Designing a nanobody against acylphosphatase

The target is acylphosphatase from Actinomycetes: MDDVIRRRALVHGSVQGVGFRFSTEGEADRLEVGGFVRNLRDGTVEVEVEGRPDRVALLLEWLREGPRGARVDRVDVSEVEPVGESAFETRH

The starting nanobody, numbered sequentially along its chain: QVQLVESGGGMVQPGGSLRLSCAASGFTTSNAASSWVRRAPGKGPEWVSTIDESGDDADYADSVKGRFTISRDNAKNTLYLQMNSLKPEDTALYYCAKMGSKRGKRAHYWGQGTQVTVSS

Predicted starting complex, target first:
């Protein structure tokens, strides 16, 4: 059975209204990781990503840059339990 | 295979309006989140708007909120962008994007784009 991890990331900066959710969905699909992305009321973007440790790490590194137009100041990462999500979705 | 064709671009004066269309064909399912993205001369892609698969939830870049409206007609596999109160900075090549399969892997599909030019 392949090793599977899940991480929660809170993305701080000028990160809403710039297509962050759209771009994260595209990267997650390319990397074949599951989870979700959503905007929070405090102006942050919340991402949970689940999959192979190497693919999760690549997504987390991408989040530090984000899409063109975003300014990412900080990404706070924490460990969470995998839930068996193979698809990646945008939540509201 | 999957194909997206944008249309409706053109030349318009500031304050004018245009309605863009994106016709989708070759998809095995018509219902997926769909987006508009634009590229101004000399600039990288800028996300404009996304609408969910049902057409009920839409989100917009701050730069276009209140002026642009995304919509979809799932029976016709068509995505729309109504652009009002156009400004010179809206000048760009506008693409639609939709999730689909490419060589067995999921990817965003893109059209060829339709040019919008806003100038006096």

All structures and binding effects described here are computed predictions, not laboratory measurements.

Trial 1 is D52L+M99H. Binder Asp52, in CDR2, has no stable contact, and Met99, in CDR3, grazes target Asp29. The pair gives what is predicted to be a far better binder than the start, and becomes the running best. Leu52 rests against the target's terminal Thr90, Arg91 and His92, while His99 meets helix residues Glu25 and Asp29, hydrogen-bonding to the latter. Either patch could explain the gain.

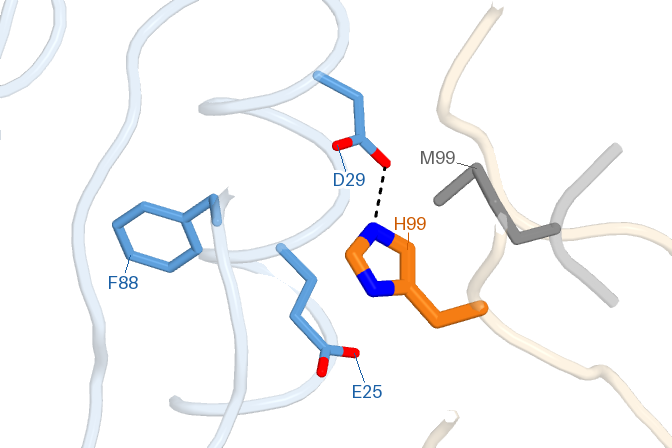
M99H beside target Glu25, Asp29 and Phe88, with the old side chain gray, the new one orange and target residues blue. These views use one predicted model apiece and draw its polar contacts as dashes; a bond that most other predictions lack is treated as absent in the text.

Trial 2 is N31Q+D57N. Binder Asn31, in CDR1, brushes target Glu89; Asp57, in CDR2, forms a salt bridge with target Arg21 and a hydrogen bond with His92. The pair seems to hurt predicted binding badly and is dropped. The variant cannot be placed reliably on the target, so blaming the lost negative charge is only a guess.

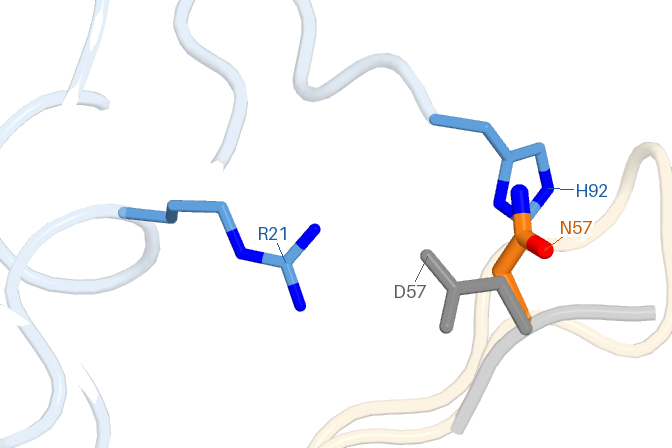
D57N near target Arg21 and His92, overlaid on the earlier design's pose.

Trial 3 is A33S+A107G. Binder Ala33 (CDR1) and Ala107 (CDR3) just reach target Glu25 and Asp29, respectively. The variant is predicted to bind more strongly, and both replacements stay. Ser33 hydrogen-bonds to Glu25, Gly107 remains marginal, and binder Arg106 gains a salt bridge with Asp29. The new hydroxyl, a more flexible loop, or both may be responsible.

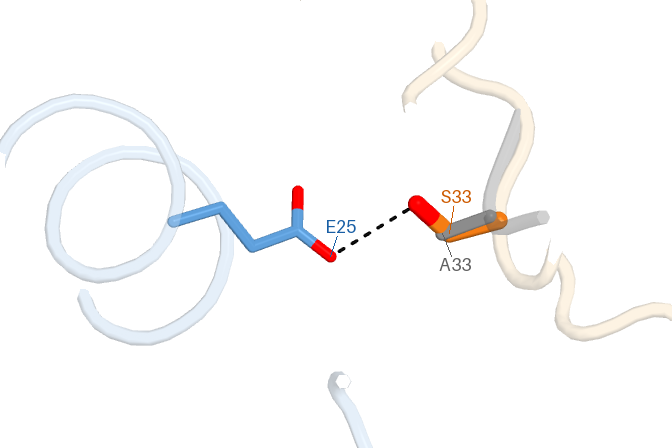
A33S beside target Glu25.

Trial 4 is H108M. Binder His108, in CDR3, lies against target Phe22 and Glu25 and hydrogen-bonds to the glutamate. The variant's modelled grip is far looser than before, so histidine stays. Met108 keeps only the Phe22 contact, suggesting that this position needs a polar partner for Glu25 as well as hydrophobic packing.

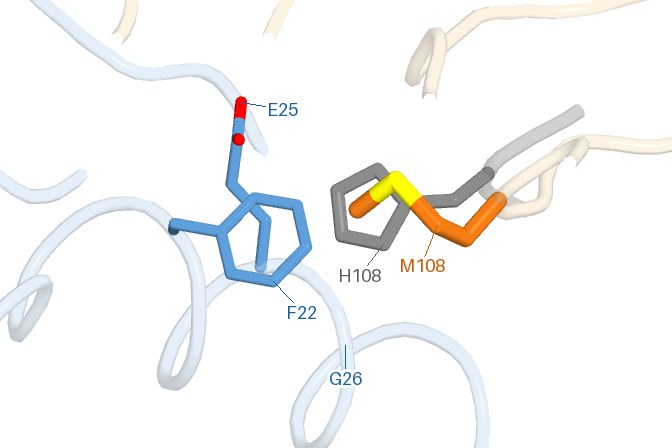
H108M beside target Phe22, Glu25 and Gly26.

Trial 5 is L52V+D57I. Binder Leu52 covers target Thr90, Arg91 and His92; Asp57 pairs with target Arg21 and touches His92. The result is expected to be a poorer binder than the running best and is set aside. Both new residues touch only His92. Valine's shorter reach and the missing salt bridge are both plausible costs.

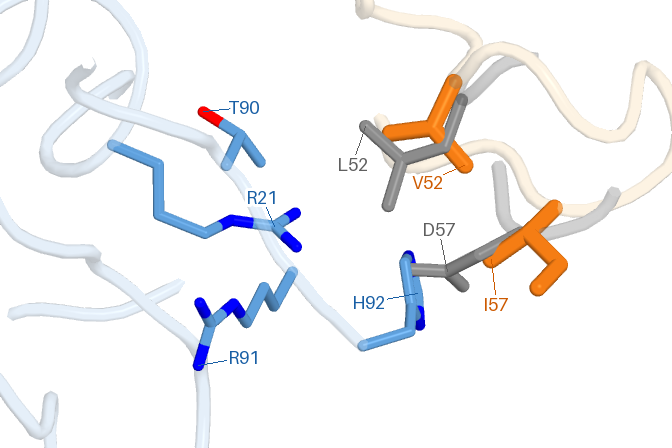
L52V+D57I beside target Arg21, Thr90, Arg91 and His92.

Trial 6 is R106G. Binder Arg106, in CDR3, forms a salt bridge with target Asp29 and hydrogen bonds to the target backbone at Ala28, Val33 and Ser86. The replacement seems binding-neutral in the prediction, and arginine stays. Gly106 merely skims Asp29. Perhaps the arginine's bonds only repay the cost of immobilizing a long side chain and stripping away its water.

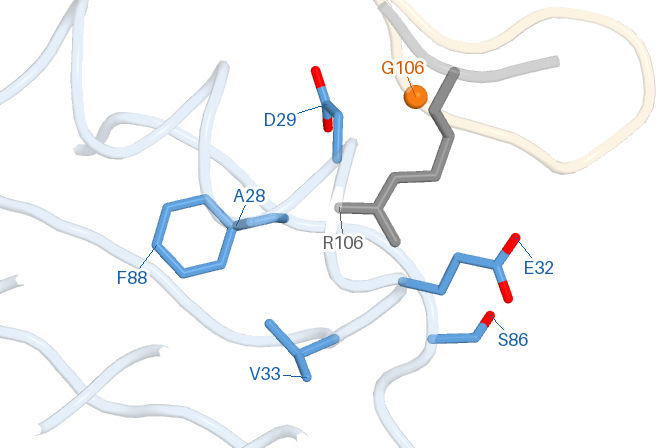
R106G among target Ala28, Asp29, Glu32, Val33, Ser86 and Phe88.

Trial 7 is K102E. Binder Lys102, in CDR3, makes no lasting contact with the target. The variant is predicted to bind more strongly and becomes the running best. Glu102 makes no lasting contact either, so the contacts do not explain the gain.

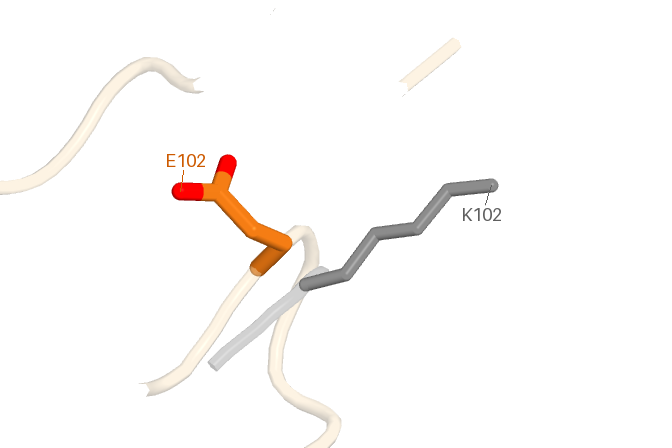
K102E, with no target residue close enough to draw.

Trial 8 is H99F. Binder His99 sits against target Glu25 and Asp29, hydrogen-bonding to Asp29. The computed grip is much looser, and the replacement is dropped. Phe99 touches both acids but cannot make that bond, so a ring alone is probably not enough here. Binder Arg106 also loses contacts, though trial 6 suggests those matter little.

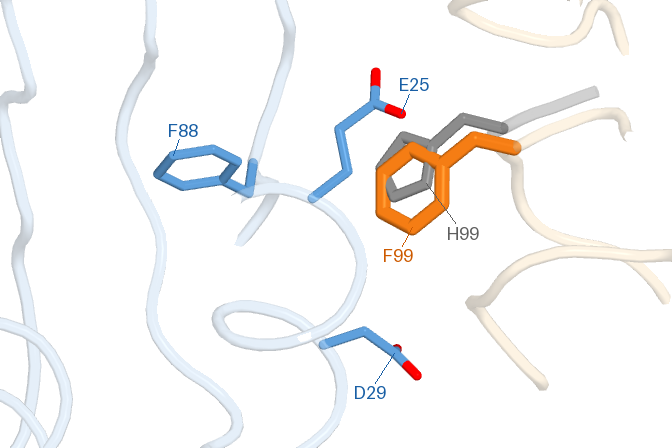
H99F beside target Glu25, Asp29 and Phe88.

Trial 9 is L52H, replacing the binder leucine that lies along target Thr90, Arg91 and His92. The prediction is a far poorer binder than the running best, so leucine stays. His52 only grazes Thr90 and His92. A flat, polar ring apparently fits this surface less well than a branched hydrocarbon.

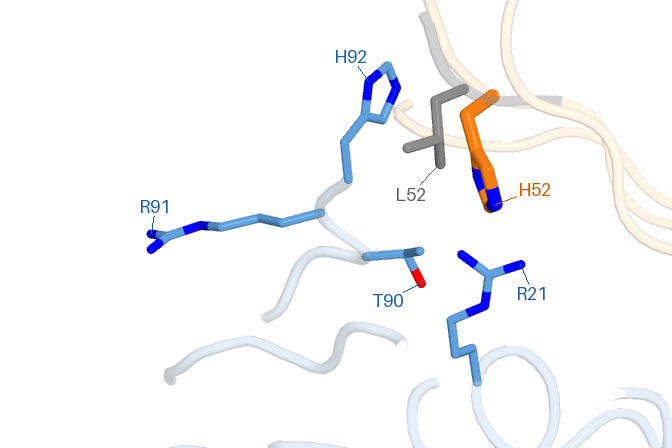
L52H beside target Arg21, Thr90, Arg91 and His92.

Trial 10 is D59Q+R106M. Binder Asp59, in CDR2, forms a salt bridge with target Arg21 and a hydrogen bond with Asn39; Arg106 holds target Asp29 and nearby backbone. The pair seems to hurt modelled binding and is not kept. Gln59 touches and hydrogen-bonds to Arg21 but loses the charge pairing and Asn39, while Met106 rests on target Ala87. Since Arg106 was dispensable earlier, position 59 is the likelier cause, though it is not tested alone.

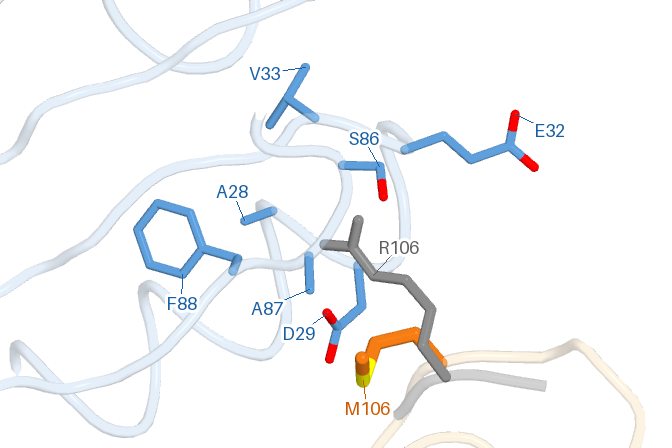
R106M among target Ala28, Asp29, Glu32, Val33, Ser86, Ala87 and Phe88.

Trial 11 is H99K+R106Y, replacing two binder residues that both bond to target Asp29. The variant is expected to bind far less strongly and is discarded. Lys99 forms a salt bridge with Asp29 and bonds to the backbone of target Phe88, while Tyr106 bonds to target Glu89. However, binder Leu52 loses target Arg91 and binder Asp59 loses target Asn39, so the new bonds may come at the expense of the wider fit.

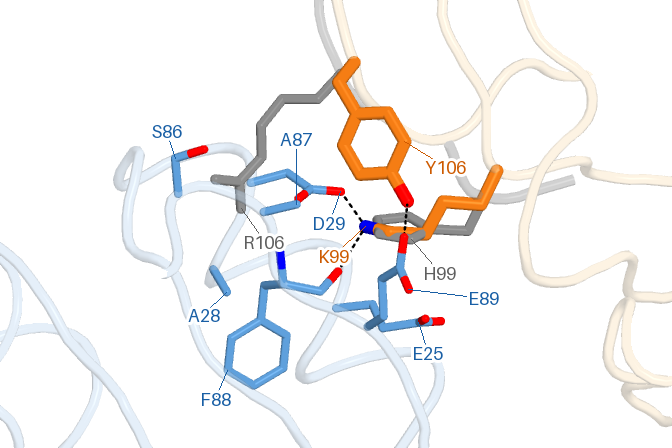
H99K+R106Y among target Glu25, Ala28, Asp29 and Ser86 through Glu89.

Trial 12 is L52G+H108F. Binder Leu52 covers the target's last three residues, and His108 contacts target Phe22 and Glu25. The predicted grip is far looser than before, and neither replacement stays. Gly52 has no stable contact. Phe108 touches target Phe22, Glu25 and Gly26 without a hydrogen bond, and binder Ser33 loses its bond to Glu25, although His99 gains one. Both replacements may contribute.

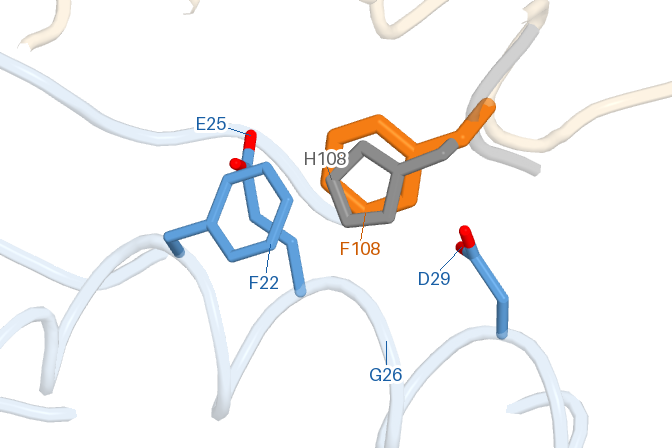
H108F beside target Phe22, Glu25, Gly26 and Asp29.

Trial 13 is L52D, restoring the binder's starting residue where leucine meets target Thr90, Arg91 and His92. This is predicted to be a much poorer binder than the running best and is dropped. Asp52 reaches only His92. The reversal isolates the value of Leu52, probably its longer, nonpolar packing surface.

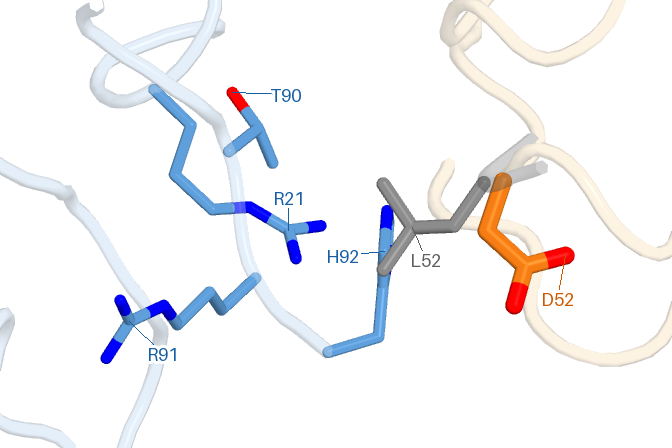
L52D beside target Arg21, Thr90, Arg91 and His92.

Trial 14 is D57Y+G107W. Binder Asp57 now touches and hydrogen-bonds to target His92, and Gly107 brushes target Asp29. The pair seems to hurt computed binding severely and is not kept. No dependable bound arrangement emerges. Either bulky ring might crowd the interface, but there are no contacts to confirm it.

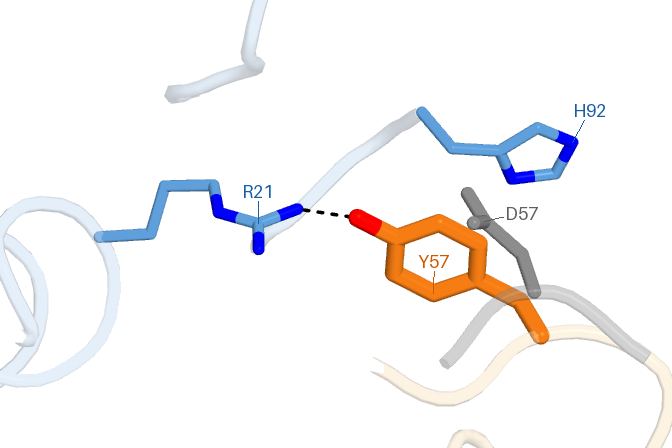
D57Y near target Arg21 and His92.

Trial 15 is S54L+H108S. Binder Ser54, in CDR2, hydrogen-bonds to target His92, while His108 engages target Phe22 and Glu25. The variant is predicted to bind far less strongly and is set aside. Leu54 finds no steady partner, and Ser108 only skims target Asp29. Lost hydrogen bonds at both sites, along with lost packing, probably account for the decline.

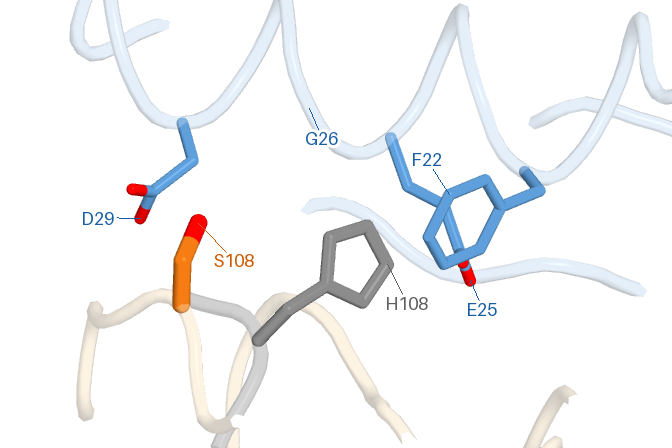
H108S beside target Phe22, Glu25, Gly26 and Asp29.

Trial 16 is S33H+H108W. Binder Ser33 and His108 each hydrogen-bond to target Glu25. The modelled grip is much looser, so both are retained. His33 lies against target Thr90, and Trp108 touches only target Phe22. Both could donate a hydrogen bond, yet neither bonds to Glu25, suggesting that size and geometry matter too.

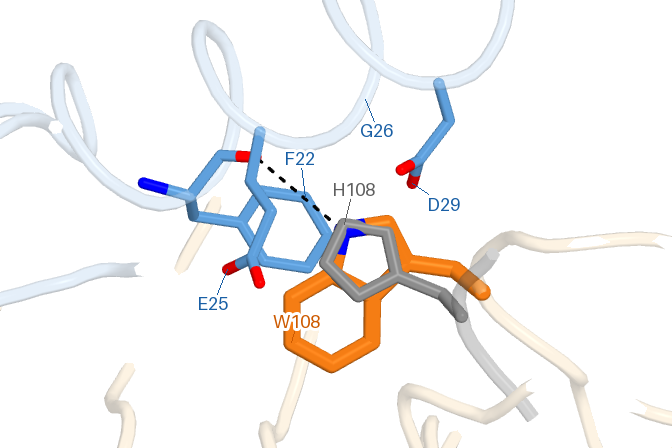
H108W beside target Phe22, Glu25, Gly26 and Asp29.

Trial 17 is L52N+H99F. Binder Leu52 spans target Thr90 through His92, and His99 meets target Glu25 and Asp29. The result is expected to be a far poorer binder than the running best and is dropped. Asn52 keeps only His92, and Phe99 only Glu25. H99F was already costly alone, and reduced packing at position 52 may add to that.

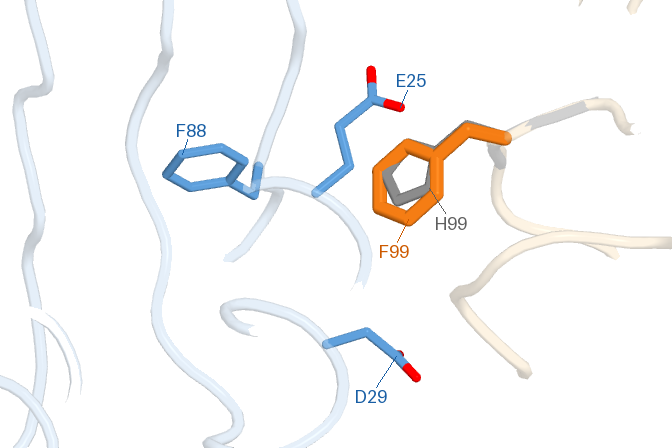
H99F beside target Glu25, Asp29 and Phe88.

Trial 18 is G107N, at the binder glycine that just reaches target Asp29. It seems to hurt predicted binding, and glycine stays. Asn107 adds no contact, while binder Arg106 loses its salt bridge and two backbone bonds. Because removing that arginine was neutral, a disturbed CDR3 shape is a likelier explanation than those bonds alone.

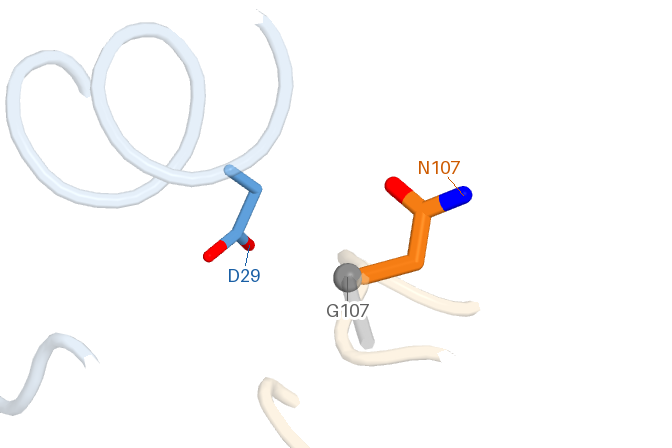
G107N beside target Asp29.

The best design overall carries A33S+D52L+M99H+K102E+A107G and is predicted to bind far better than the start, with a confidently modelled interface: QVQLVESGGGMVQPGGSLRLSCAASGFTTSNASSSWVRRAPGKGPEWVSTILESGDDADYADSVKGRFTISRDNAKNTLYLQMNSLKPEDTALYYCAKHGSERGKRGHYWGQGTQVTVSS

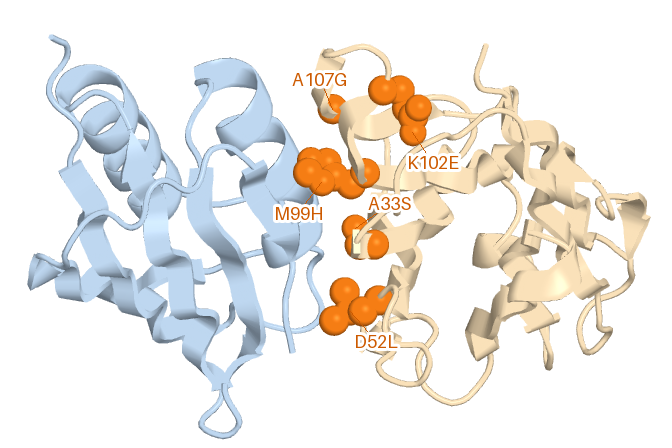
The final complex, with the target pale blue, the binder pale orange and side chains that differ from the start as orange spheres.

The predictions favor a binder that surrounds target Phe22, here with Ser35, Val37, Trp47, His108 and Trp110, and offers well-placed hydrogen bonds to the acids on the same helix. Histidine suits binder positions 108 and 99, facing target Glu25 and Asp29, and a small serine at 33 adds another bond to Glu25. At position 52, leucine covers the target's C-terminal residues better than any alternative tried. Binder Ser54, Asp57 and Asp59 supply polar contacts to target His92, Arg21 and Asn39, though the evidence for them comes only from paired replacements.

The predictions also favor glycine at binder position 107 and, for unexplained reasons, glutamate at 102, while Arg106 appears dispensable despite its bonds. They argue against nonpolar substitutes for either histidine, shorter or polar residues at 52, and trading the small polar CDR2 contacts for hydrophobic bulk.